Mutating a minibinder against a nicotinate dehydrogenase subunit

The starting design was an 89-residue, largely helical minibinder, and the model could not settle on how it sat against its target, the small FeS subunit of nicotinate dehydrogenase from Spirochaetota. All structures and outcomes described here are computed predictions, and none was checked at the bench.

Target sequence: MNIEFTLNGNLQRITILSVERAFDVLINQCGIKSLSEISPDSECSNCLILYDGKPVCSNILPAFLLREQHVETIENFVKSKEYSFLSAELEKEDLLSCTYCNNSLMLVAMELVHRSLTPSLYEISDILASLHCLCIDPGAFANTLYKLIQQLAIARKAP

Starting binder: DDDFDDFDNFDGLTKDQLLKLLEKFLKKLKKKKLITEANYKLLEKYLKDLASDEYDDPDVFAELREYFKAMHKIYKIAYAAMAKYKRNQ

Backbone model:
Amino acid sequence: MNIEFTLNGNLQRITILSVERAFDVLINQCGIKSLSEISPDSECSNCLILYDGKPVCSNILPAFLLREQHVETIENFVKSKEYSFLSAELEKEDLLSCTYCNNSLMLVAMELVHRSLTPSLYEISDILASLHCLCIDPGAFANTLYKLIQQLAIARKAP
Amino acid sequence: DDDFDDFDNFDGLTKDQLLKLLEKFLKKLKKKKLITEANYKLLEKYLKDLASDEYDDPDVFAELREYFKAMHKIYKIAYAAMAKYKRNQ
Repeated sequence: MNIEFTLNGNLQRITILSVERAFDVLINQCGIKSLSEISPDSECSNCLILYDGKPVCSNILPAFLLREQHVETIENFVKSKEYSFLSAELEKEDLLSCTYCNNSLMLVAMELVHRSLTPSLYEISDILASLHCLCIDPGAFANTLYKLIQQLAIARKAP
Repeated sequence: DDDFDDFDNFDGLTKDQLLKLLEKFLKKLKKKKLITEANYKLLEKYLKDLASDEYDDPDVFAELREYFKAMHKIYKIAYAAMAKYKRNQ
């Protein structure tokens, strides 16, 4: 089966097998390294991508559902100022200590930062509750992320 | 009554039986917080589309069966690990 989709702003045209997962295709055919560091059999089964701007576990997504979609991984964001700021501040709070979760947590953070309306603490907490991360306190992550998003929103208005 | 053992047999199911089993599997993943809300809604919509006559292709159902057999194996392991972690809390 031949499919076409956009990955991190780049057109992908690939041939997939009938039983392939999006996770496997993104690693093996598209070279996504952030996903290759995670076992889909891991206890933290959040192999997150942005699927048309929404967080989706790629290890439970048929690869043929990528067809005609816009897909983003953390690689799309790692060079941004927002990523550098958020990752540094979250590391200071010991909120990025889990190798399994770090890229998925940062991907959620980057999606939230890029929203036109600054999310409430309740919205952030609700999204993080749907991520089964065994490694961090989701309340502490949500509180810290909320403060950091507010700081970024103020800085964007100041120049 | 085992959390994921009810999903061990995908062979020999009719279209309707397979789609009902997969819906039950996805609901269990959501209840156990093993998939995101967007993931669940996307796959739930996909299963509803497959239940329609426009997706009545035997090759599509054979592919779907093999896909979910692989996913069941993965999520059974993930769930057992989370249950062990929670007992140790």

A script chose the mutations, which were always in the binder. Each mutant was compared with the baseline, meaning the best design up to that point.

Under A81->L, predicted affinity for the target went down. The mutation put a larger, branched hydrocarbon side chain in place of a methyl group on the binder's third helix. Neither version had a reliable pose, so there were no contacts to explain the loss.

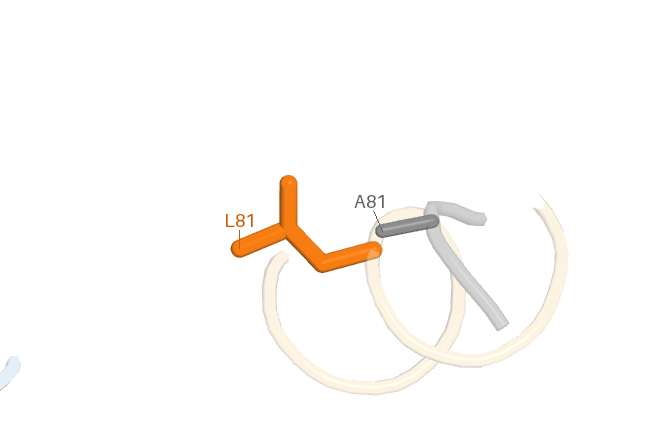
A81->L, with the old binder overlaid on the new pose and no target residue near enough to draw; close-ups show the old side chain in gray, the new one in orange and target residues in blue. Throughout, dashed lines are the polar contacts of just the one model drawn; only those that persist from model to model count as bonds in the text.

Predicted binding after M71->F was weaker. Also on the third helix, this traded a flexible side chain for a rigid aromatic ring. The binder's placement remained uncertain, leaving the cause open.

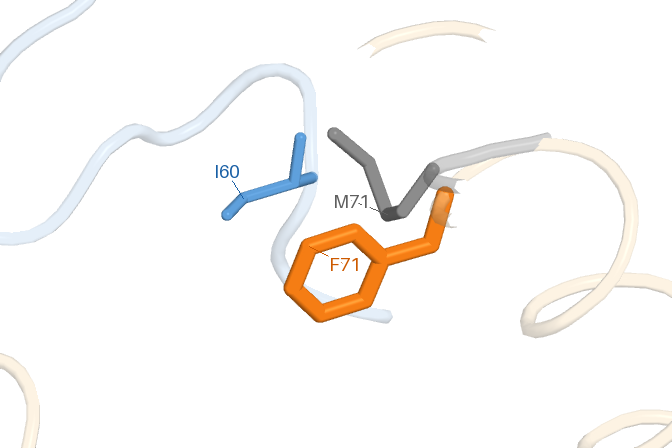
M71->F near target I60, with the old binder overlaid on the new pose.

L42->D modified the second helix, and modelled affinity fell. Aspartate is charged and favors helices less than leucine does, but without a dependable pose the drop could not be tied to any part of the target.

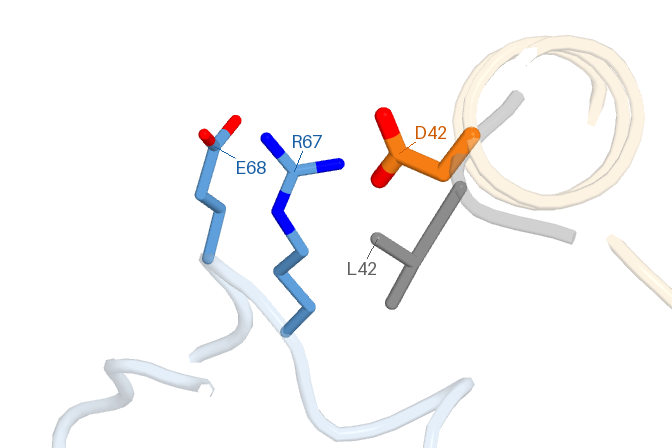
L42->D near target R67 and E68, with the old binder overlaid on the new pose.

The E66->W mutant came back with lower predicted affinity. A bulky indole replaced a negative charge on the third helix, and again the model found no convincing way to dock the binder.

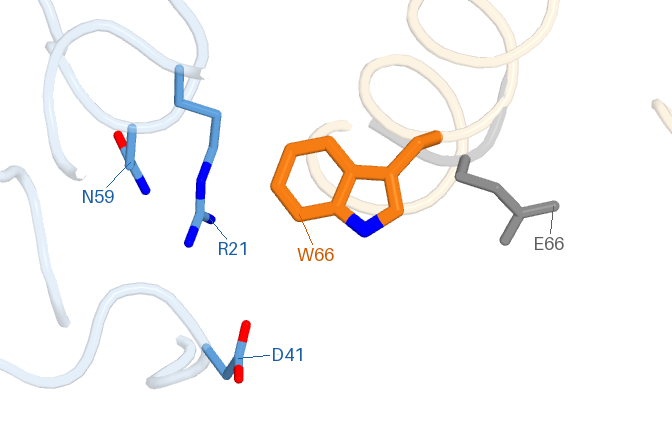
E66->W near target R21, D41 and N59, with the old binder overlaid on the new pose.

The I74->Y variant had decreased computed affinity relative to the baseline. This aromatic substitution on the third helix also left the pose unresolved and the result unexplained. The starting design remained the baseline.

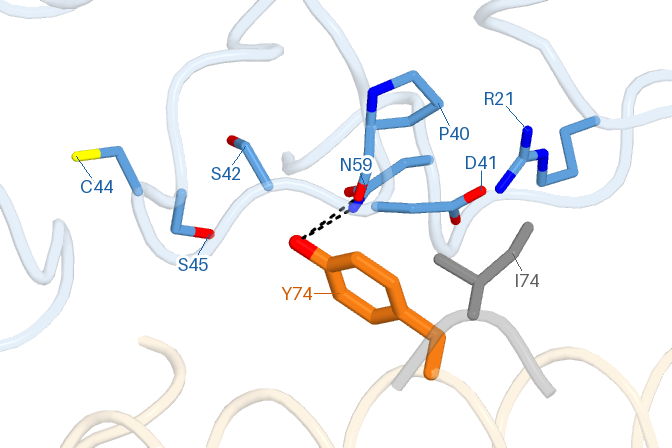
I74->Y with nearby target residues, including R21, P40, D41 and N59.

Under N39->T, predicted affinity went up sharply, and the mutant became the new baseline. The binder now had a well-defined pose, in which T39, on the second helix, rested against V56 and C57 in a target strand and hydrogen-bonded to the backbone of C57. Threonine carries a methyl and a hydroxyl on the same carbon, so it probably suited a spot that offered both nonpolar surface and a backbone partner. Asparagine can also hydrogen-bond, but it lacks that compact nonpolar face.

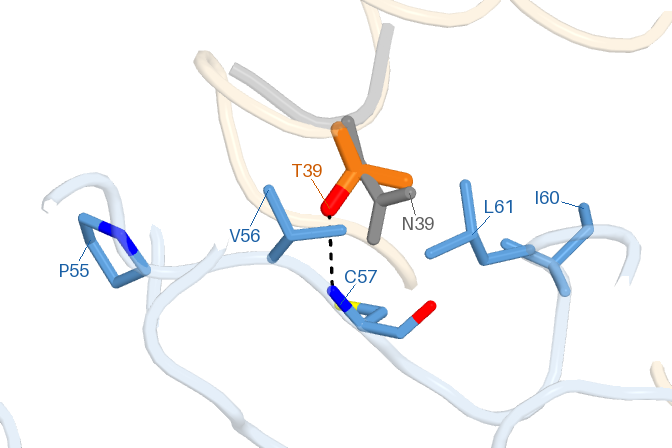
N39->T with target P55, V56, C57, I60 and L61.

Binding after L42->M was predicted to be weaker. One helical turn from T39, the leucine had lain against target Y51, V56 and L61. Methionine kept Y51 and V56 but lost L61, and the pose shifted. Binder L29 and I35 picked up target I60, and binder T36 reached target L131. Meanwhile I35 left target C57, T36 lost its hydrogen bond to the backbone of target P55, and T39 came off target V56. Leucine's branched shape may have fitted this hydrophobic patch in a way that kept its neighbors in register.

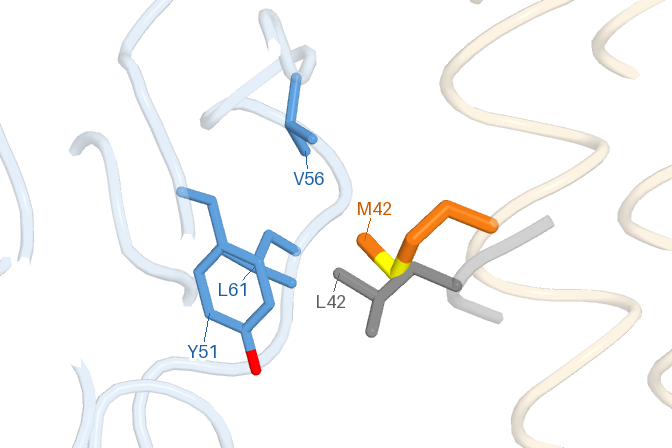
L42->M with target Y51, V56 and L61.

With A70->N on the third helix, modelled affinity rose, and the mutation was carried forward alongside T39. Neither alanine nor asparagine made a lasting contact with the target, so the contacts did not account for the gain. An indirect effect through the binder's own structure was possible.

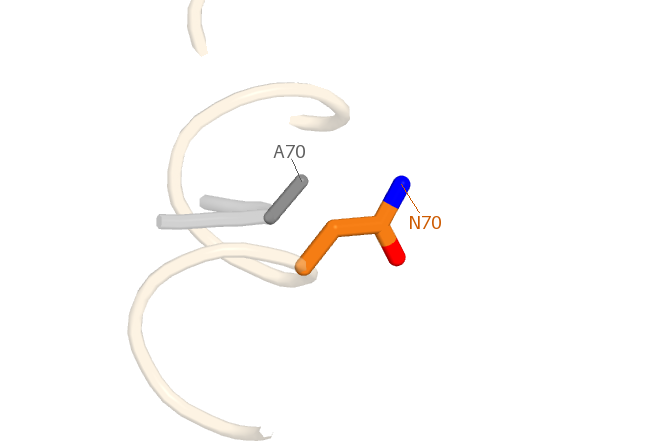
A70->N, with no target residue near enough to draw.

The check on N88->R showed essentially no change in predicted affinity, and the baseline stayed. At the end of the third helix, asparagine had no consistent partner, whereas arginine formed a salt bridge with target E43. Ion pairs at the edge of an interface compete with water, which may be why this one added so little.

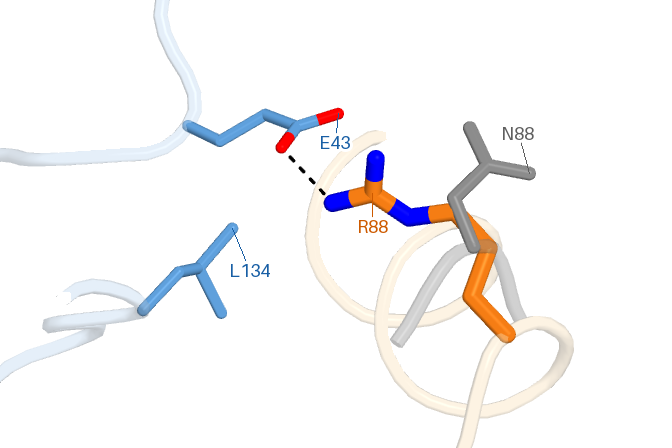
N88->R with target E43 and L134, the old binder overlaid on the new pose.

The Y67->T variant showed decreased predicted affinity against the baseline. From the third helix, tyrosine had reached across target loop residues V19, R21, I60 and P62 and hydrogen-bonded to the backbone of I60 and L61. Threonine only grazed S18, V19 and P62. It has a hydroxyl too, but it was probably too short to deliver that group to the backbone, and it had no ring to cover the surrounding surface.

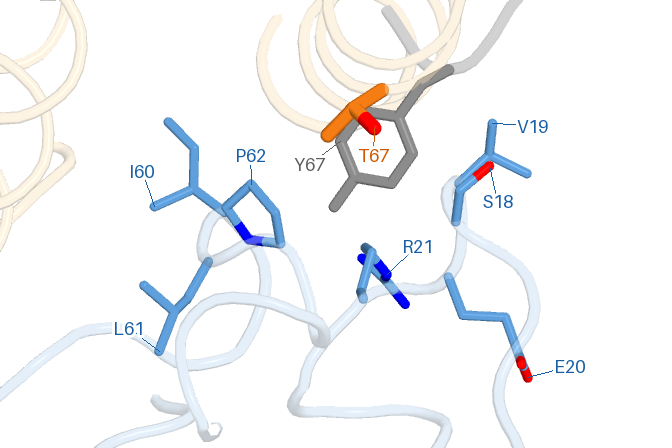
Y67->T with nearby target residues, including V19, R21, I60, L61 and P62.

Under Y46->W, computed affinity held steady, so tyrosine was retained. On the second helix, Y46 had leaned on F64 in a target helix. Tryptophan kept that contact and spread onto target P62 and L65. The position evidently had room for a larger ring, though the extra coverage brought no clear benefit.

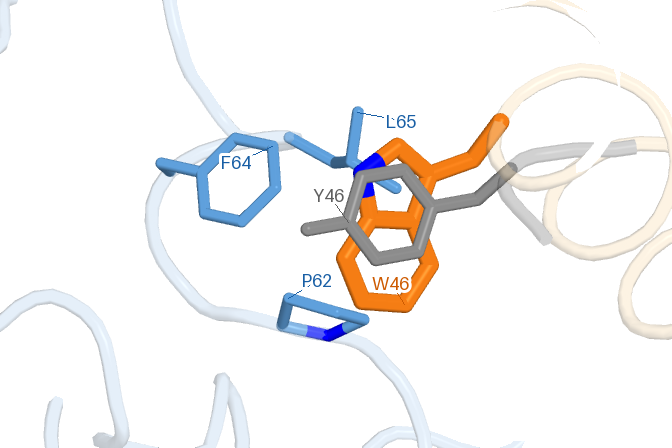
Y46->W with target P62, F64 and L65.

Predicted binding after Y46->Q was much weaker. Glutamine lay against target L65 but gave up F64. Both tyrosine and tryptophan had touched F64 and fared about equally, which suggested that an aromatic face against this phenylalanine mattered, and that a flexible polar amide was a poor substitute.

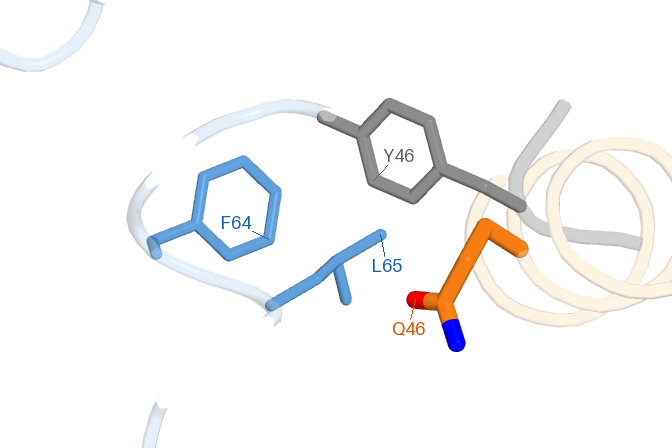
Y46->Q with target F64 and L65.

When K33->S altered the loop before the second helix, modelled affinity stayed about level, and the mutation was not kept. Lysine had only brushed target A129 and H132, and serine did much the same while also skimming S130. With such light contact, neither length nor charge seemed to count for much in this baseline.

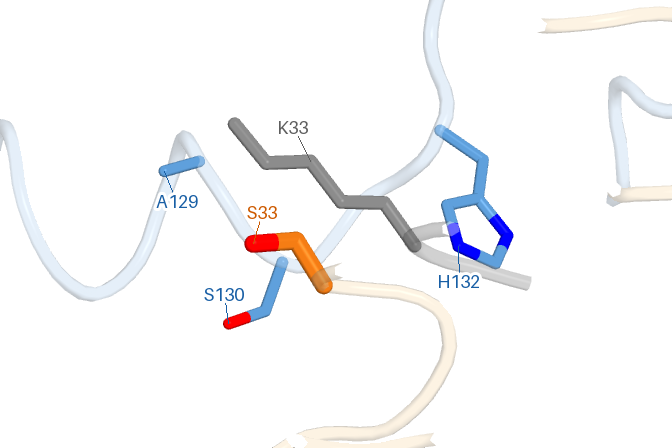
K33->S with target A129, S130 and H132.

The readout for Y75->I was a drop in predicted affinity. This third-helix tyrosine had packed against target N59 and I60 and hydrogen-bonded to N59. Isoleucine kept only I60. Contacts around target I60 also rearranged, with binder I35 and T39 gaining it and binder L43 losing it. The site pairs a polar residue with a greasy one, and a purely nonpolar side chain probably satisfied only the latter.

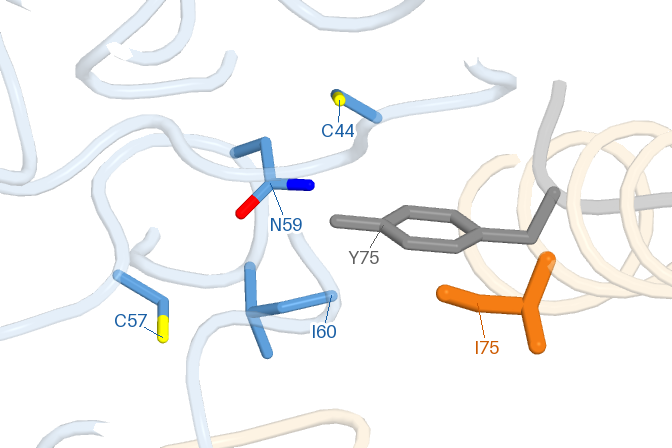
Y75->I with target C44, C57, N59 and I60.

The A81->L variant, now made on the baseline carrying T39 and N70, had increased predicted affinity and became the new baseline. Alanine had just skimmed target S42, while leucine settled against the target loop at I38, S39 and P40. Elsewhere, binder K33 packed against target A129, the backbone of binder L34 hydrogen-bonded to target H132, and binder F68 met target I60. The same mutation had lost ground in the starting design. A plausible reading is that the larger side chain paid off only once the binder had a defined pose that held it beside this loop.

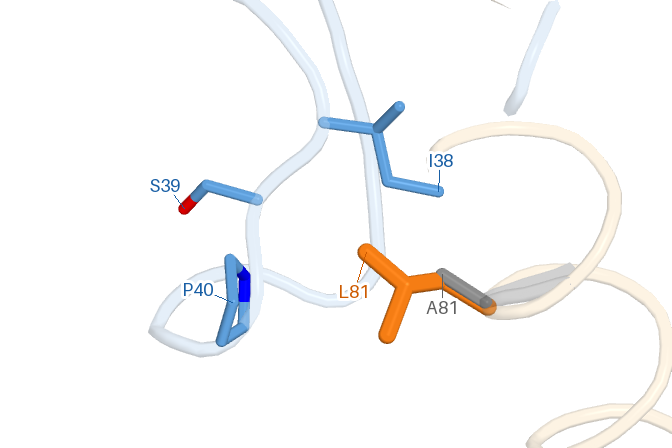
A81->L with target I38, S39 and P40, the old binder overlaid on the new pose.

Under E37->D, predicted affinity went down, and glutamate stayed. Near the start of the second helix, E37 had no persistent target contact, and aspartate came only fleetingly close to target S130. The contacts offered little explanation, although aspartate's lower helix propensity may have played a part.

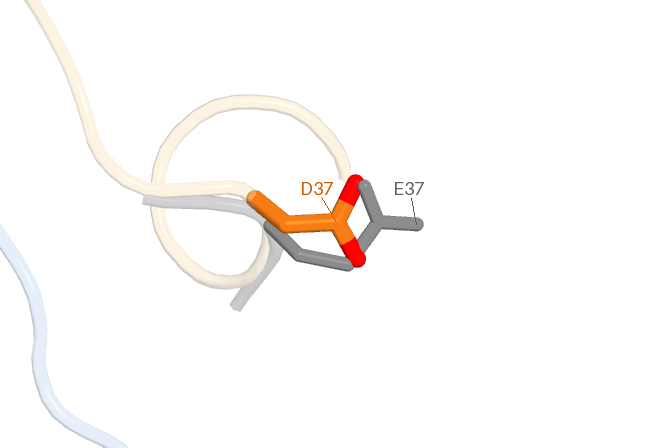
E37->D, with no target residue near enough to draw.

The best design overall carried N39->T, A70->N and A81->L. It was predicted to bind far better than the start, and its interface was modelled with confidence.

Final binder: DDDFDDFDNFDGLTKDQLLKLLEKFLKKLKKKKLITEATYKLLEKYLKDLASDEYDDPDVFAELREYFKNMHKIYKIAYALMAKYKRNQ

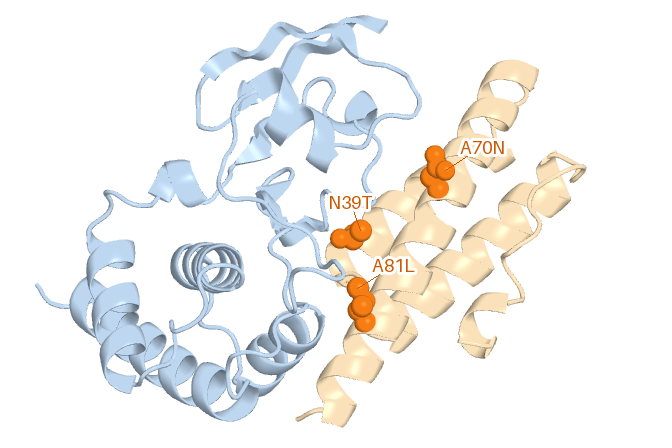
The whole final complex, with the target in pale blue, the binder in pale orange and side chains that differ from the start as orange spheres.

Taken together, the predictions favored a binder that covered the target's largely hydrophobic stretch from P55 to L65 and added hydrogen bonds to its backbone. On the second helix, that meant a small side chain with both polar and nonpolar character, threonine, at position 39 against target V56 and C57. It also meant leucine at 42 against target Y51, V56 and L61, and an aromatic ring at 46 against target F64. On the third helix, the predictions favored tyrosines at 67 and 75, which combined packing around target I60 with hydrogen bonds, and, once the pose was established, leucine at 81 against the target's I38 to P40 loop. Asparagine was preferred at 70 for reasons the contacts did not reveal.

In the final model, binder residues 33 to 36 added polar links to target D126, S130, H132 and P55, while binder M71 and I74 lay against target R21 and binder Y85 reached target S39, P40 and L134. These contacts were less thoroughly probed.

The predictions argued against losing the ring at 46, shortening Y67, making position 75 purely aliphatic, replacing L42 even with methionine, or putting aspartate at 37. They gave no clear reward for a peripheral salt bridge at 88 or a larger ring at 46. The losses from aromatics at 66, 71 and 74 came before the binder had a reliable pose, so they said little about what those positions would tolerate in the final interface.